# Reading an Antibody Interface on a Peroxiredoxin, One Mutation at a Time

The target was a peroxiredoxin from Gammaproteobacteria, possibly one domain of the full protein: MSTTNGNRYLFVITSFDREPDRTAAPLVLANNALAAGADVLVWLTHDGVELVRNEAVAAVKPPSFPSFGELLENYRSNGGRIGVCPPCGKSHGLTDADLSANATWMGAQALLAEMEGRQSLSF

The binder was an antibody Fv, a VH and a VL domain, and the starting design was: VH: EVQLLESGGGLVQPGGSLRLSCAVSGITLSNYDMNWVRQAPGKGLEWIGIIDSNGKTDYATWAKGRFTISRDNSKNTVYLQMNSLRAEDTAVYYCARDDVYNLSFGNLDLWGQGTLVTVSS VL: DIQMTQSPSSVSASVGDRVTITCQSSPSLSSGFVSWYQQKPGKAPKLLIYEAKYLQSGVPSRFSGSGSGTDFTLTISSLQPEDFATYYCGGYNISSNVLTFGGGTKVEIK

Folding the sequences together gives this model.
Amino acid sequence: MSTTNGNRYLFVITSFDREPDRTAAPLVLANNALAAGADVLVWLTHDGVELVRNEAVAAVKPPSFPSFGELLENYRSNGGRIGVCPPCGKSHGLTDADLSANATWMGAQALLAEMEGRQSLSF
Amino acid sequence: EVQLLESGGGLVQPGGSLRLSCAVSGITLSNYDMNWVRQAPGKGLEWIGIIDSNGKTDYATWAKGRFTISRDNSKNTVYLQMNSLRAEDTAVYYCARDDVYNLSFGNLDLWGQGTLVTVSS
Amino acid sequence: DIQMTQSPSSVSASVGDRVTITCQSSPSLSSGFVSWYQQKPGKAPKLLIYEAKYLQSGVPSRFSGSGSGTDFTLTISSLQPEDFATYYCGGYNISSNVLTFGGGTKVEIK
């Protein structure tokens, strides 16, 4: 038995700021899942890889949501983990310096291994 | 079935030039990143450089300026142009494919048999 | 370019032994783009492990990889006769698009 609530989630985020509520909603869900004691992974692909850029996220606040910066800082400080799609990140010009302490490059087998026993939602 | 075949190795004098070929069969070369790696006799593996699917190249610091990687997708072939050759360039030269299906980098999943270059007077 | 410091340079071992080979990167590879290769004399290298810990298709499960950051390990849980070979780690830096090999570890019969 886990010391968490036993639930395991994967949130796949594909967007950044063109539809900011599409991105904010899964970040809110990920934070709520953490607060409930779940094991949470956020995996970033497509434009969603931009979420690891500190300055870019500080400027984005959709109506009726916390800012991306707040959502990501709360997620990190409460033990949330981020995986980043390597080809998407490379094509967006991300470097190792862009990755926060809770973010890692996560290719196909790493993601598939993490998916075992997780409920998954894609945005 | 996918195969990589290096050719063009041989004996060359110091200061000379040589162009190696890597013929690719069983896949469309334009979809893949390709690497050159060498191994001097009795020594370890030494990465030379990479050419991506768009033709962008990056090299080990020691190889810059002397070695040039190119591709001809119509011939399904990658090349290594080596100039100003020295005795220490004597090695077996391999081409190797980076695996695109694992969403990852630096994973050389397919290698050619290698071609020997000997730099000697 | 990355430095990959591989140790030991050689291992003398018997069939059935557990063998551990390490690589240390400078700088840290927070990405975990570390691969392991086996090479037998006169042959091209063969990919065993990618992303530090995942087996390439067709590689026996006695091979395993672990590690993160600066320290990476290849383990052969029970050495077989066909495992006597030289092993190399490779470290990839996504920022510079550079791959660097470790110096190699020769595993030979005791």

Peroxiredoxins are enzymes that break down peroxides. Every structure and every effect on binding described here was computed, and none was measured in a laboratory. Residues are numbered sequentially along each chain, not by an antibody numbering scheme.

The site on the target combined greasy and polar features. P86, P87 and K90 lay on a helix, W105 on a strand, and G107, A108, Q109 and A110 followed close after it, with T95 in a nearby loop. In the starting model, VH reached this surface through its third CDR: N102 shared a backbone-to-backbone hydrogen bond with target A108, L103 sat against P87, G107 and A108, and F105 covered P86, P87 and K90. VL supplied F33 against P86 and W105, Y50 and Y54 around Q109, and E51 hydrogen-bonded to the backbone of G107. In its third CDR, Y92 and N97 hydrogen-bonded to K90, I94 packed against K90 and W105, and S95 touched T95. Each design below was compared with the working design, the best one found up to that point.

1. The outcome for VL G32A, in the first CDR, was a predicted gain of affinity. G32 had made no steady contact with the target, whereas A32 packed against target W105. The likely reason is that alanine's methyl group gave the broad tryptophan a little more nonpolar surface to meet. G32A was carried forward in the working design.

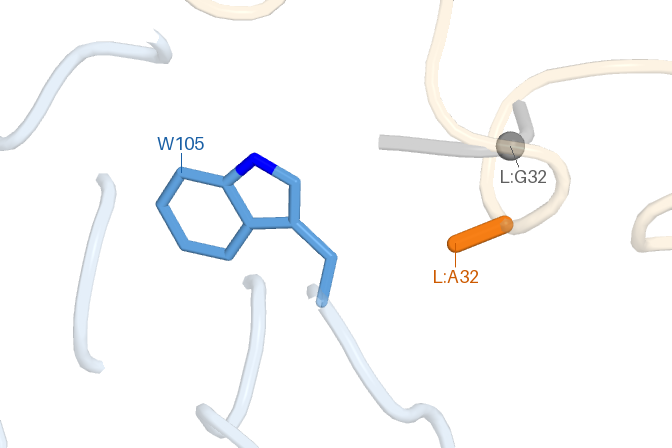
Close-up of VL G32A with target W105, the old side chain in gray, the new one in orange and the target in blue. Each close-up shows one of several predicted models, with close polar atoms joined by dashes; the text follows the consensus of the predictions, so the two can differ.

2. Carrying VH S53R/VL S95N, the binder was predicted to bind about as well as the working design. Position 53, in the second CDR of VH, had no steady contact before or after, so the arginine's charge found no evident partner. N95, in the third CDR of VL, kept the packing on target T95 and added hydrogen bonds to D96, both to its backbone and to its side chain. VH L103 also gained contact with target W43. The contacts do not explain why these additions brought no predicted benefit. The working design stayed as it was, with S53 and S95.

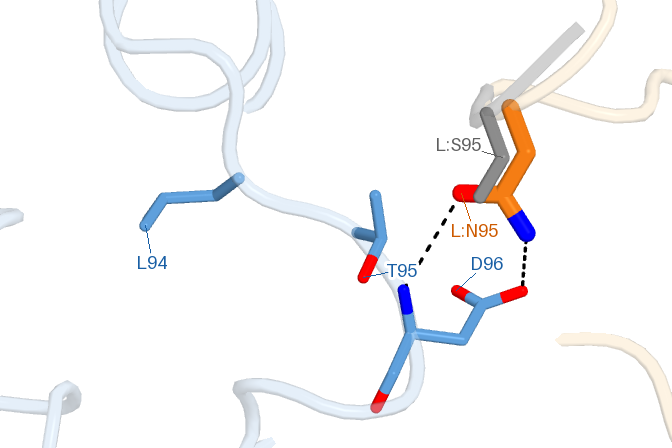
Close-up of VL S95N with target L94, T95 and D96.

3. Think of VL Y54S/Y92D as a large predicted downgrade to binding. Y54, in the second CDR, had packed on target Q109 and A110, while S54 kept only Q109. Y92, in the third CDR, had hydrogen-bonded to K90, and D92 made no steady contact, even though an acid might seem a natural partner for a lysine. New contacts appeared elsewhere, including a hydrogen bond from the backbone of VL S95 to D96, but they did not compensate. The loss of two aromatic side chains probably mattered, though the pair cannot be separated. The working design was unchanged.

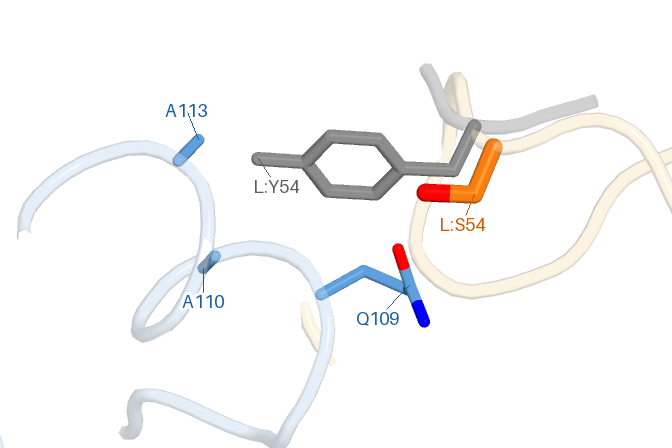
Close-up of VL Y54S with target Q109, A110 and A113.

4. For VL S30V/F33L/I94V, the predicted outcome was a loss of affinity. V30 lost the contact that S30 had made with target W105, and L33 still met W105 but no longer P86. V94 kept both K90 and W105, and its backbone gained a hydrogen bond to D96. The whole binding pose shifted, however: VH N102 and VL S31 found new hydrogen bonds, while VL A32 came away from W105 and Y54 from Q109. Leucine lacks phenylalanine's aromatic ring, which may explain part of the loss, but three mutations and a moved pose leave the cause open. None was kept.

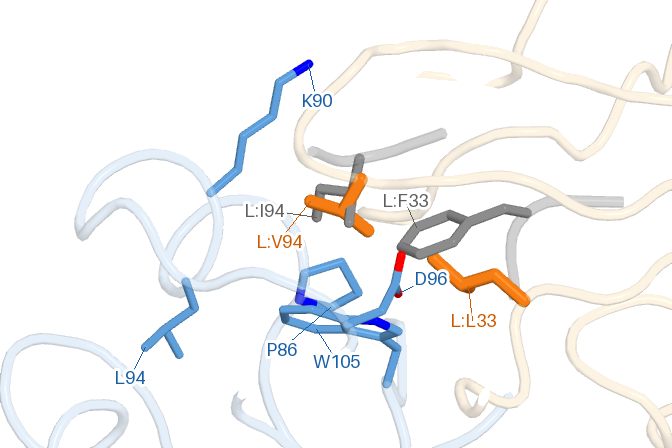
Close-up of VL I94V and F33L with target P86, K90, L94, D96 and W105.

5. Carrying VH N102L/VL Y50T/VL S95N, the binder was predicted to bind better than the working design. L102 kept the backbone-to-backbone hydrogen bond with target A108 and added packing on Q109. T50, a framework residue beside the second CDR of VL, replaced the tyrosine's packing on Q109 with a hydrogen bond. N95 again hydrogen-bonded to D96 while still touching T95. Around them, VH L103 reached W43, and VL E51 gained further contact with G107. Polar side chains facing Q109 and D96 plausibly helped, but the three mutations arrived together and none can claim the gain. All three joined the working design.

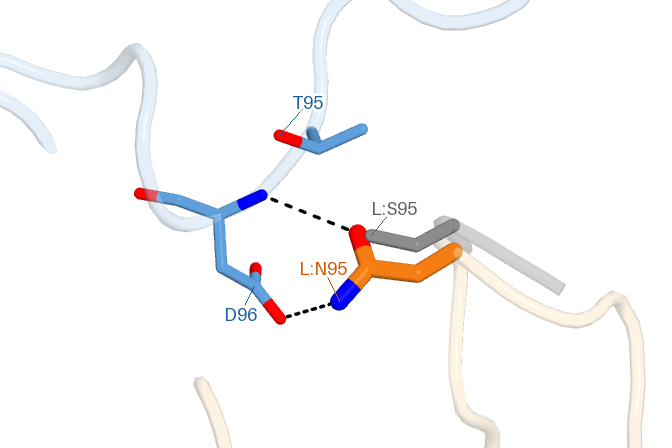
Close-up of VL S95N with target T95 and D96.

6. Think of VL F33N/L55V as a large predicted downgrade to binding. F33 had packed on target P86 and W105, and N33 made only slight contact with W105. Position 55, in the second CDR, brushed Q109 both before and after. Elsewhere, VL Q56 gained a hydrogen bond to Q109, and VH L103 lost its contact with W43. Replacing an aromatic ring with a small polar amide beside proline and tryptophan is the likelier source of the damage, although L55V was not tested alone. The working design kept F33 and L55.

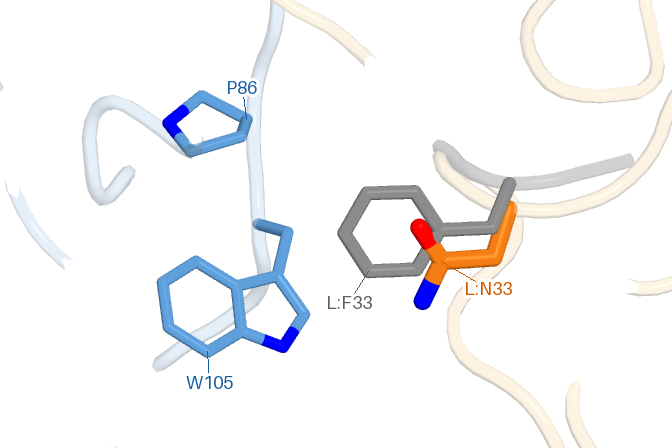
Close-up of VL F33N with target P86 and W105.

7. The outcome for VL T50S was no meaningful change in predicted affinity. T50 had hydrogen-bonded to target Q109, and S50 did the same. Both side chains are small and carry a hydroxyl, which probably accounts for the even result. T50 stayed in the working design.

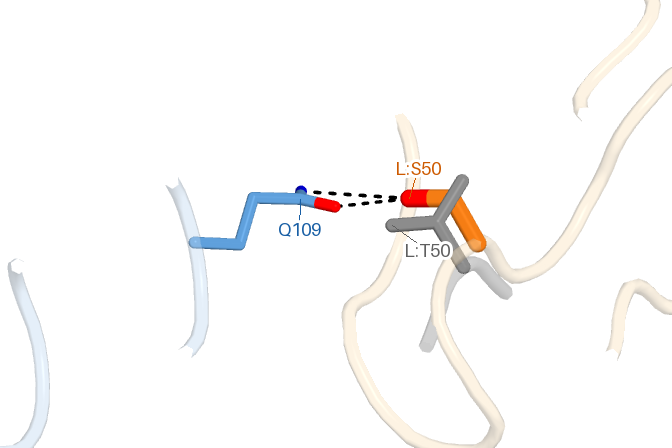
Close-up of VL T50S with target Q109.

8. Carrying VH S104W, the binder was predicted to bind far worse than the working design. S104, in the third CDR, had only grazed target P86 and P87, while W104 packed firmly on P86 and G107. Those contacts came at a price: VH L103 lost G107, VL E51 lost its hydrogen bond to the backbone of G107, and VL Y54 lost A113. The tryptophan was probably too large for the space and disturbed its neighbors. S104 was retained.

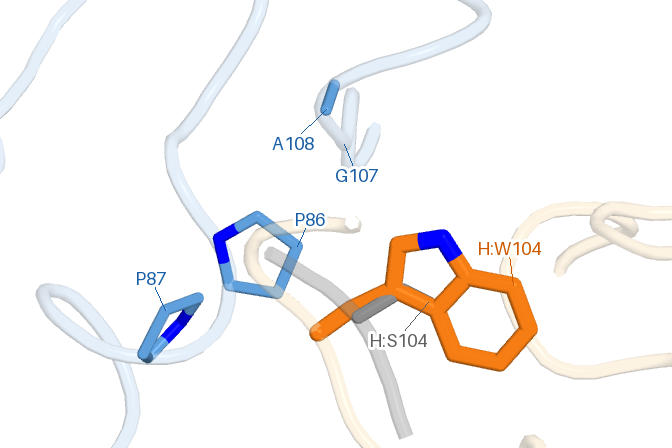
Close-up of VH S104W with target P86, P87, G107 and A108.

9. Think of VH L103E/F105Y as a predicted downgrade to binding. L103 had packed on target W43, P87, G107 and A108, whereas E103 kept only P87 and A108. Y105 held the same partners as F105, namely P86, P87 and K90, and VL I94 picked up P86. The contacts point toward position 103, where a charged side chain poorly suits a largely nonpolar setting, but the mutations were not separated. The working design kept L103 and F105.

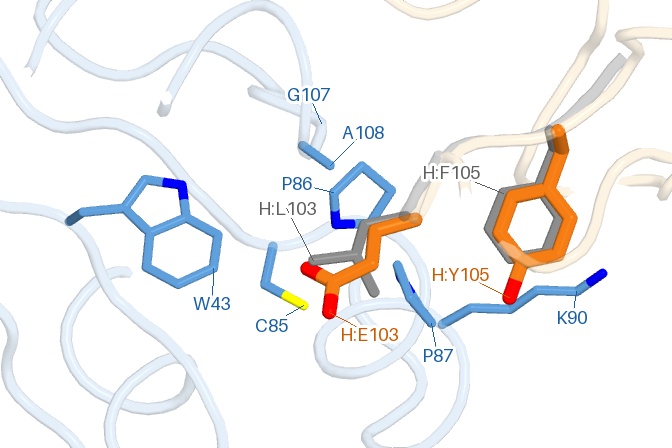
Close-up of VH L103E and F105Y with target W43, C85, P86, P87, K90, G107 and A108.

10. For VH L102V/VL Y92N, the predicted outcome was a loss of affinity. V102 kept the backbone-to-backbone hydrogen bond with target A108 but lost the packing on Q109. N92 lost the hydrogen bond that Y92 had made to K90. VL I94 gained P86, while VH L103 let go of W43. Asparagine is shorter than tyrosine and has no ring, which may be why K90 was left without this partner, but the share owed to each mutation is unknown. Neither was adopted.

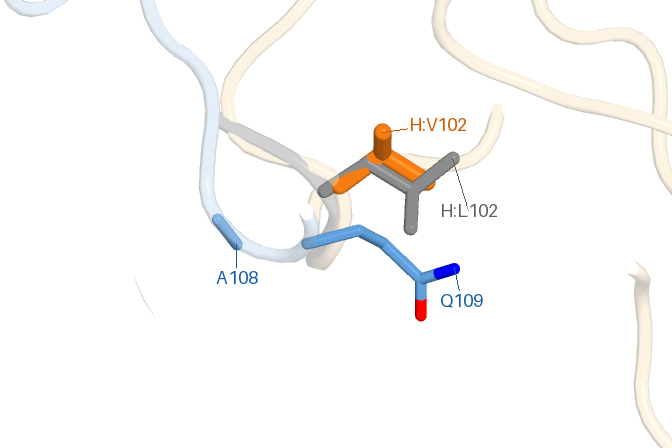
Close-up of VH L102V with target A108 and Q109.

11. Carrying VH Y101H, the binder was predicted to bind about as well as the working design. Y101, in the third CDR, had only a slight contact with target A108, and H101 had the same. With so little interaction at stake, the swap had little to disturb. Y101 stayed.

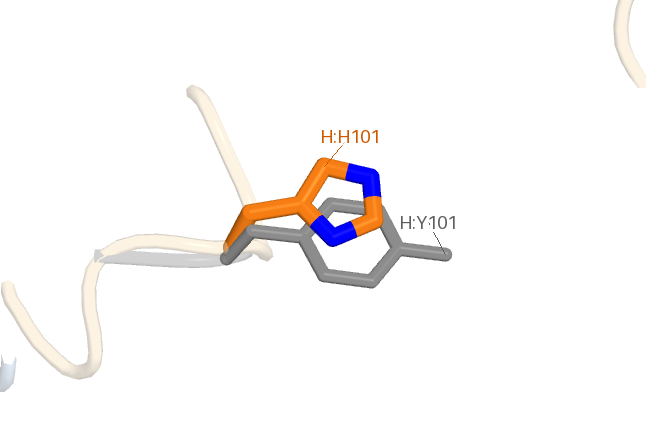
Close-up of VH Y101H, where no target residue lies close enough to be drawn.

12. Think of VL F33R/T50N/E51Q as a large predicted downgrade to binding. In the working design, F33 packed on target P86 and W105, T50 hydrogen-bonded to Q109, and E51 hydrogen-bonded to the backbone of G107, Q109 and A110. The model of the new design was too uncertain for its contacts to be read. Placing a charged arginine where an aromatic ring had met proline and tryptophan is a plausible culprit, but the other two changes cannot be excluded. All three were dropped.

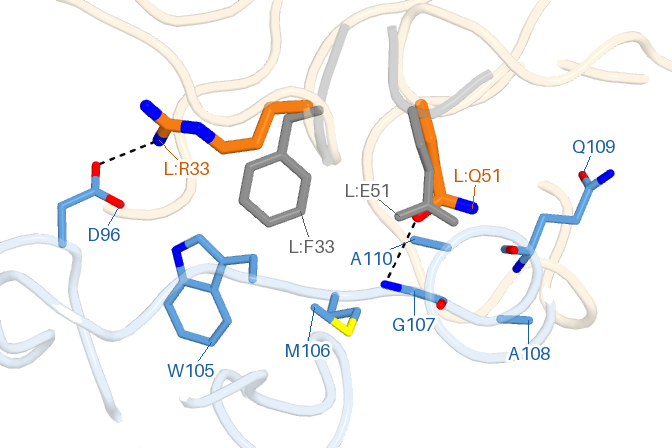
Close-up of VL E51Q and F33R with target D96, W105, M106, G107, A108, Q109 and A110.

13. The outcome for VL S30G/I94S was a large predicted loss of affinity. G30 no longer packed on target W105, and S94 gave up both K90 and W105, keeping only a faint contact with D96. The hydrogen bond from VL N95 to the D96 side chain disappeared as well. Serine is smaller and more polar than isoleucine, so it probably left W105 poorly covered, though the lost serine at position 30 may have contributed. The working design kept S30 and I94.

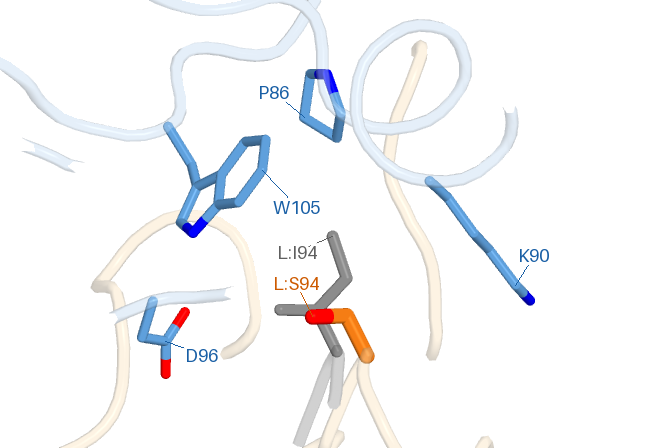
Close-up of VL I94S with target P86, K90, D96 and W105.

14. Carrying VL Y54E/L55Y, the binder was predicted to bind worse than the working design. Y54 had packed on target Q109, A110 and A113, and E54 lost A113. Y55 gained a hydrogen bond from its backbone to Q109, where L55 had made only slight contact. That addition did not offset the loss, perhaps because a charged side chain suits the alanines less well than an aromatic one. Y54 and L55 remained.

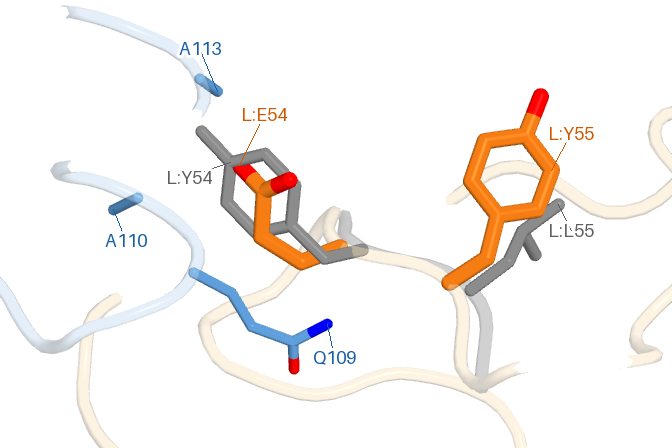
Close-up of VL Y54E and L55Y with target Q109, A110 and A113.

15. Think of VL Y54H/L55F as a predicted downgrade to binding. H54 kept target Q109 but lost both A110 and A113. F55, like the tyrosine tried there before, gained a backbone hydrogen bond to Q109, again without a predicted benefit. Histidine is smaller and more polar than tyrosine, which may explain its weaker hold on the alanines. The working design was unchanged.

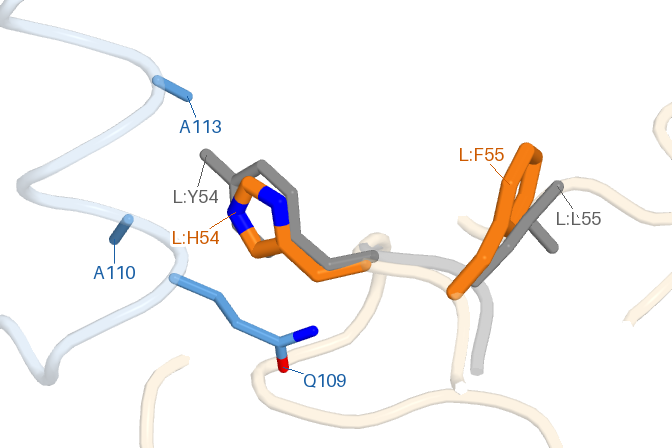
Close-up of VL Y54H and L55F with target Q109, A110 and A113.

16. For VH L102N, the predicted outcome was no real change in affinity. This restored the starting residue at position 102. N102 kept the backbone-to-backbone hydrogen bond with target A108 and lost the leucine's packing on Q109. The shared backbone bond may matter more here than the side chain. L102 stayed in the working design.

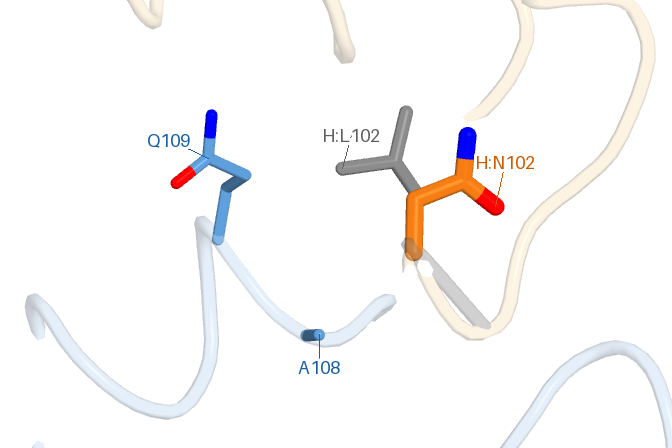
Close-up of VH L102N with target A108 and Q109.

17. Carrying VH V100P/VL E51D, the binder was predicted to bind better than the working design. Neither V100 nor P100, in the third CDR of VH, made steady contact with the target. E51 had hydrogen-bonded to the backbone of G107, Q109 and A110, while the shorter D51 only skimmed Q109 and A110. The contacts therefore do not explain the gain, and the pair leaves its source unassigned. Both mutations were carried forward.

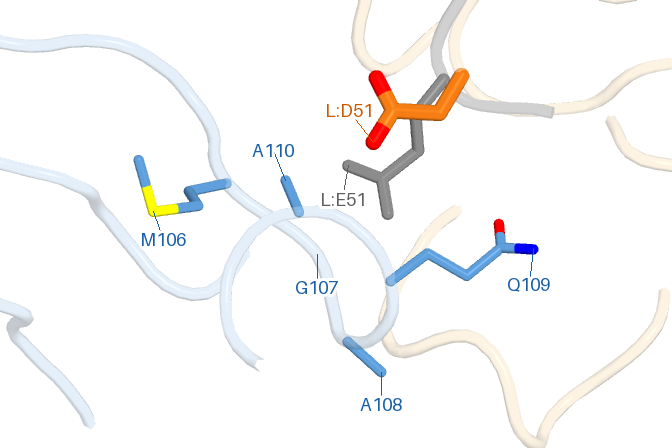
Close-up of VL E51D with target M106, G107, A108, Q109 and A110.

That last design was the best overall, predicted to bind far better than the start. It carried VH V100P and N102L with VL G32A, Y50T, E51D and S95N: VH: EVQLLESGGGLVQPGGSLRLSCAVSGITLSNYDMNWVRQAPGKGLEWIGIIDSNGKTDYATWAKGRFTISRDNSKNTVYLQMNSLRAEDTAVYYCARDDPYLLSFGNLDLWGQGTLVTVSS VL: DIQMTQSPSSVSASVGDRVTITCQSSPSLSSAFVSWYQQKPGKAPKLLITDAKYLQSGVPSRFSGSGSGTDFTLTISSLQPEDFATYYCGGYNINSNVLTFGGGTKVEIK

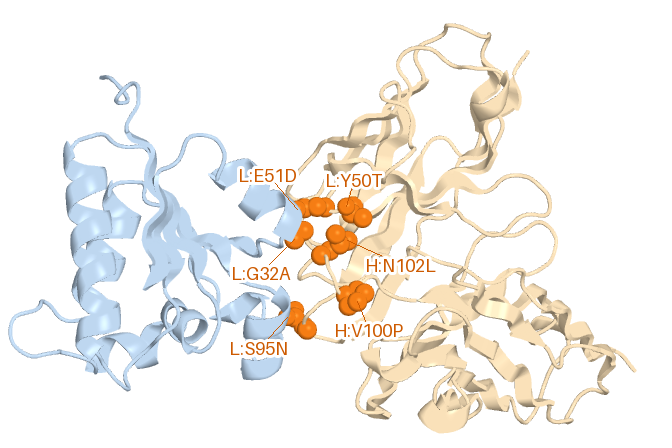
The whole final complex, with the target in pale blue, the binder in pale orange and the side chains that differ from the start as orange spheres.

Taken together, the predictions favor a binder that covers the nonpolar surface and answers the polar residues around it. Around W105 and P86, they favor an aromatic residue at VL 33 and a branched nonpolar one at VL 94, with alanine at VL 32 as a modest addition. Every replacement of F33 came in a design that fell, and polar or charged ones accompanied the largest losses. VH L103 and F105 cover W43, the two prolines and K90. An acid at 103 is best avoided, though it was tried only alongside F105Y.

K90 appears to want the hydrogen bond from VL Y92, since both designs that lost it did worse, each with a second mutation present. VL N97 also bonds to K90 but was never varied. Near Q109, a small hydroxyl side chain at VL 50 serves well, and tyrosine at VL 54 looks worth keeping: serine, glutamate and histidine all appeared in weaker designs, always with a partner. Asparagine at VL 95 reaches D96, but its own contribution remains unsettled.

Some positions are forgiving. VH 102 accepted leucine or asparagine, and VH 101 accepted histidine. VH 104 did not accept tryptophan, a reminder that new contacts can cost more than they bring. The gain with V100P/E51D carries the opposite caution: a design can be predicted to improve while its visible contacts shrink.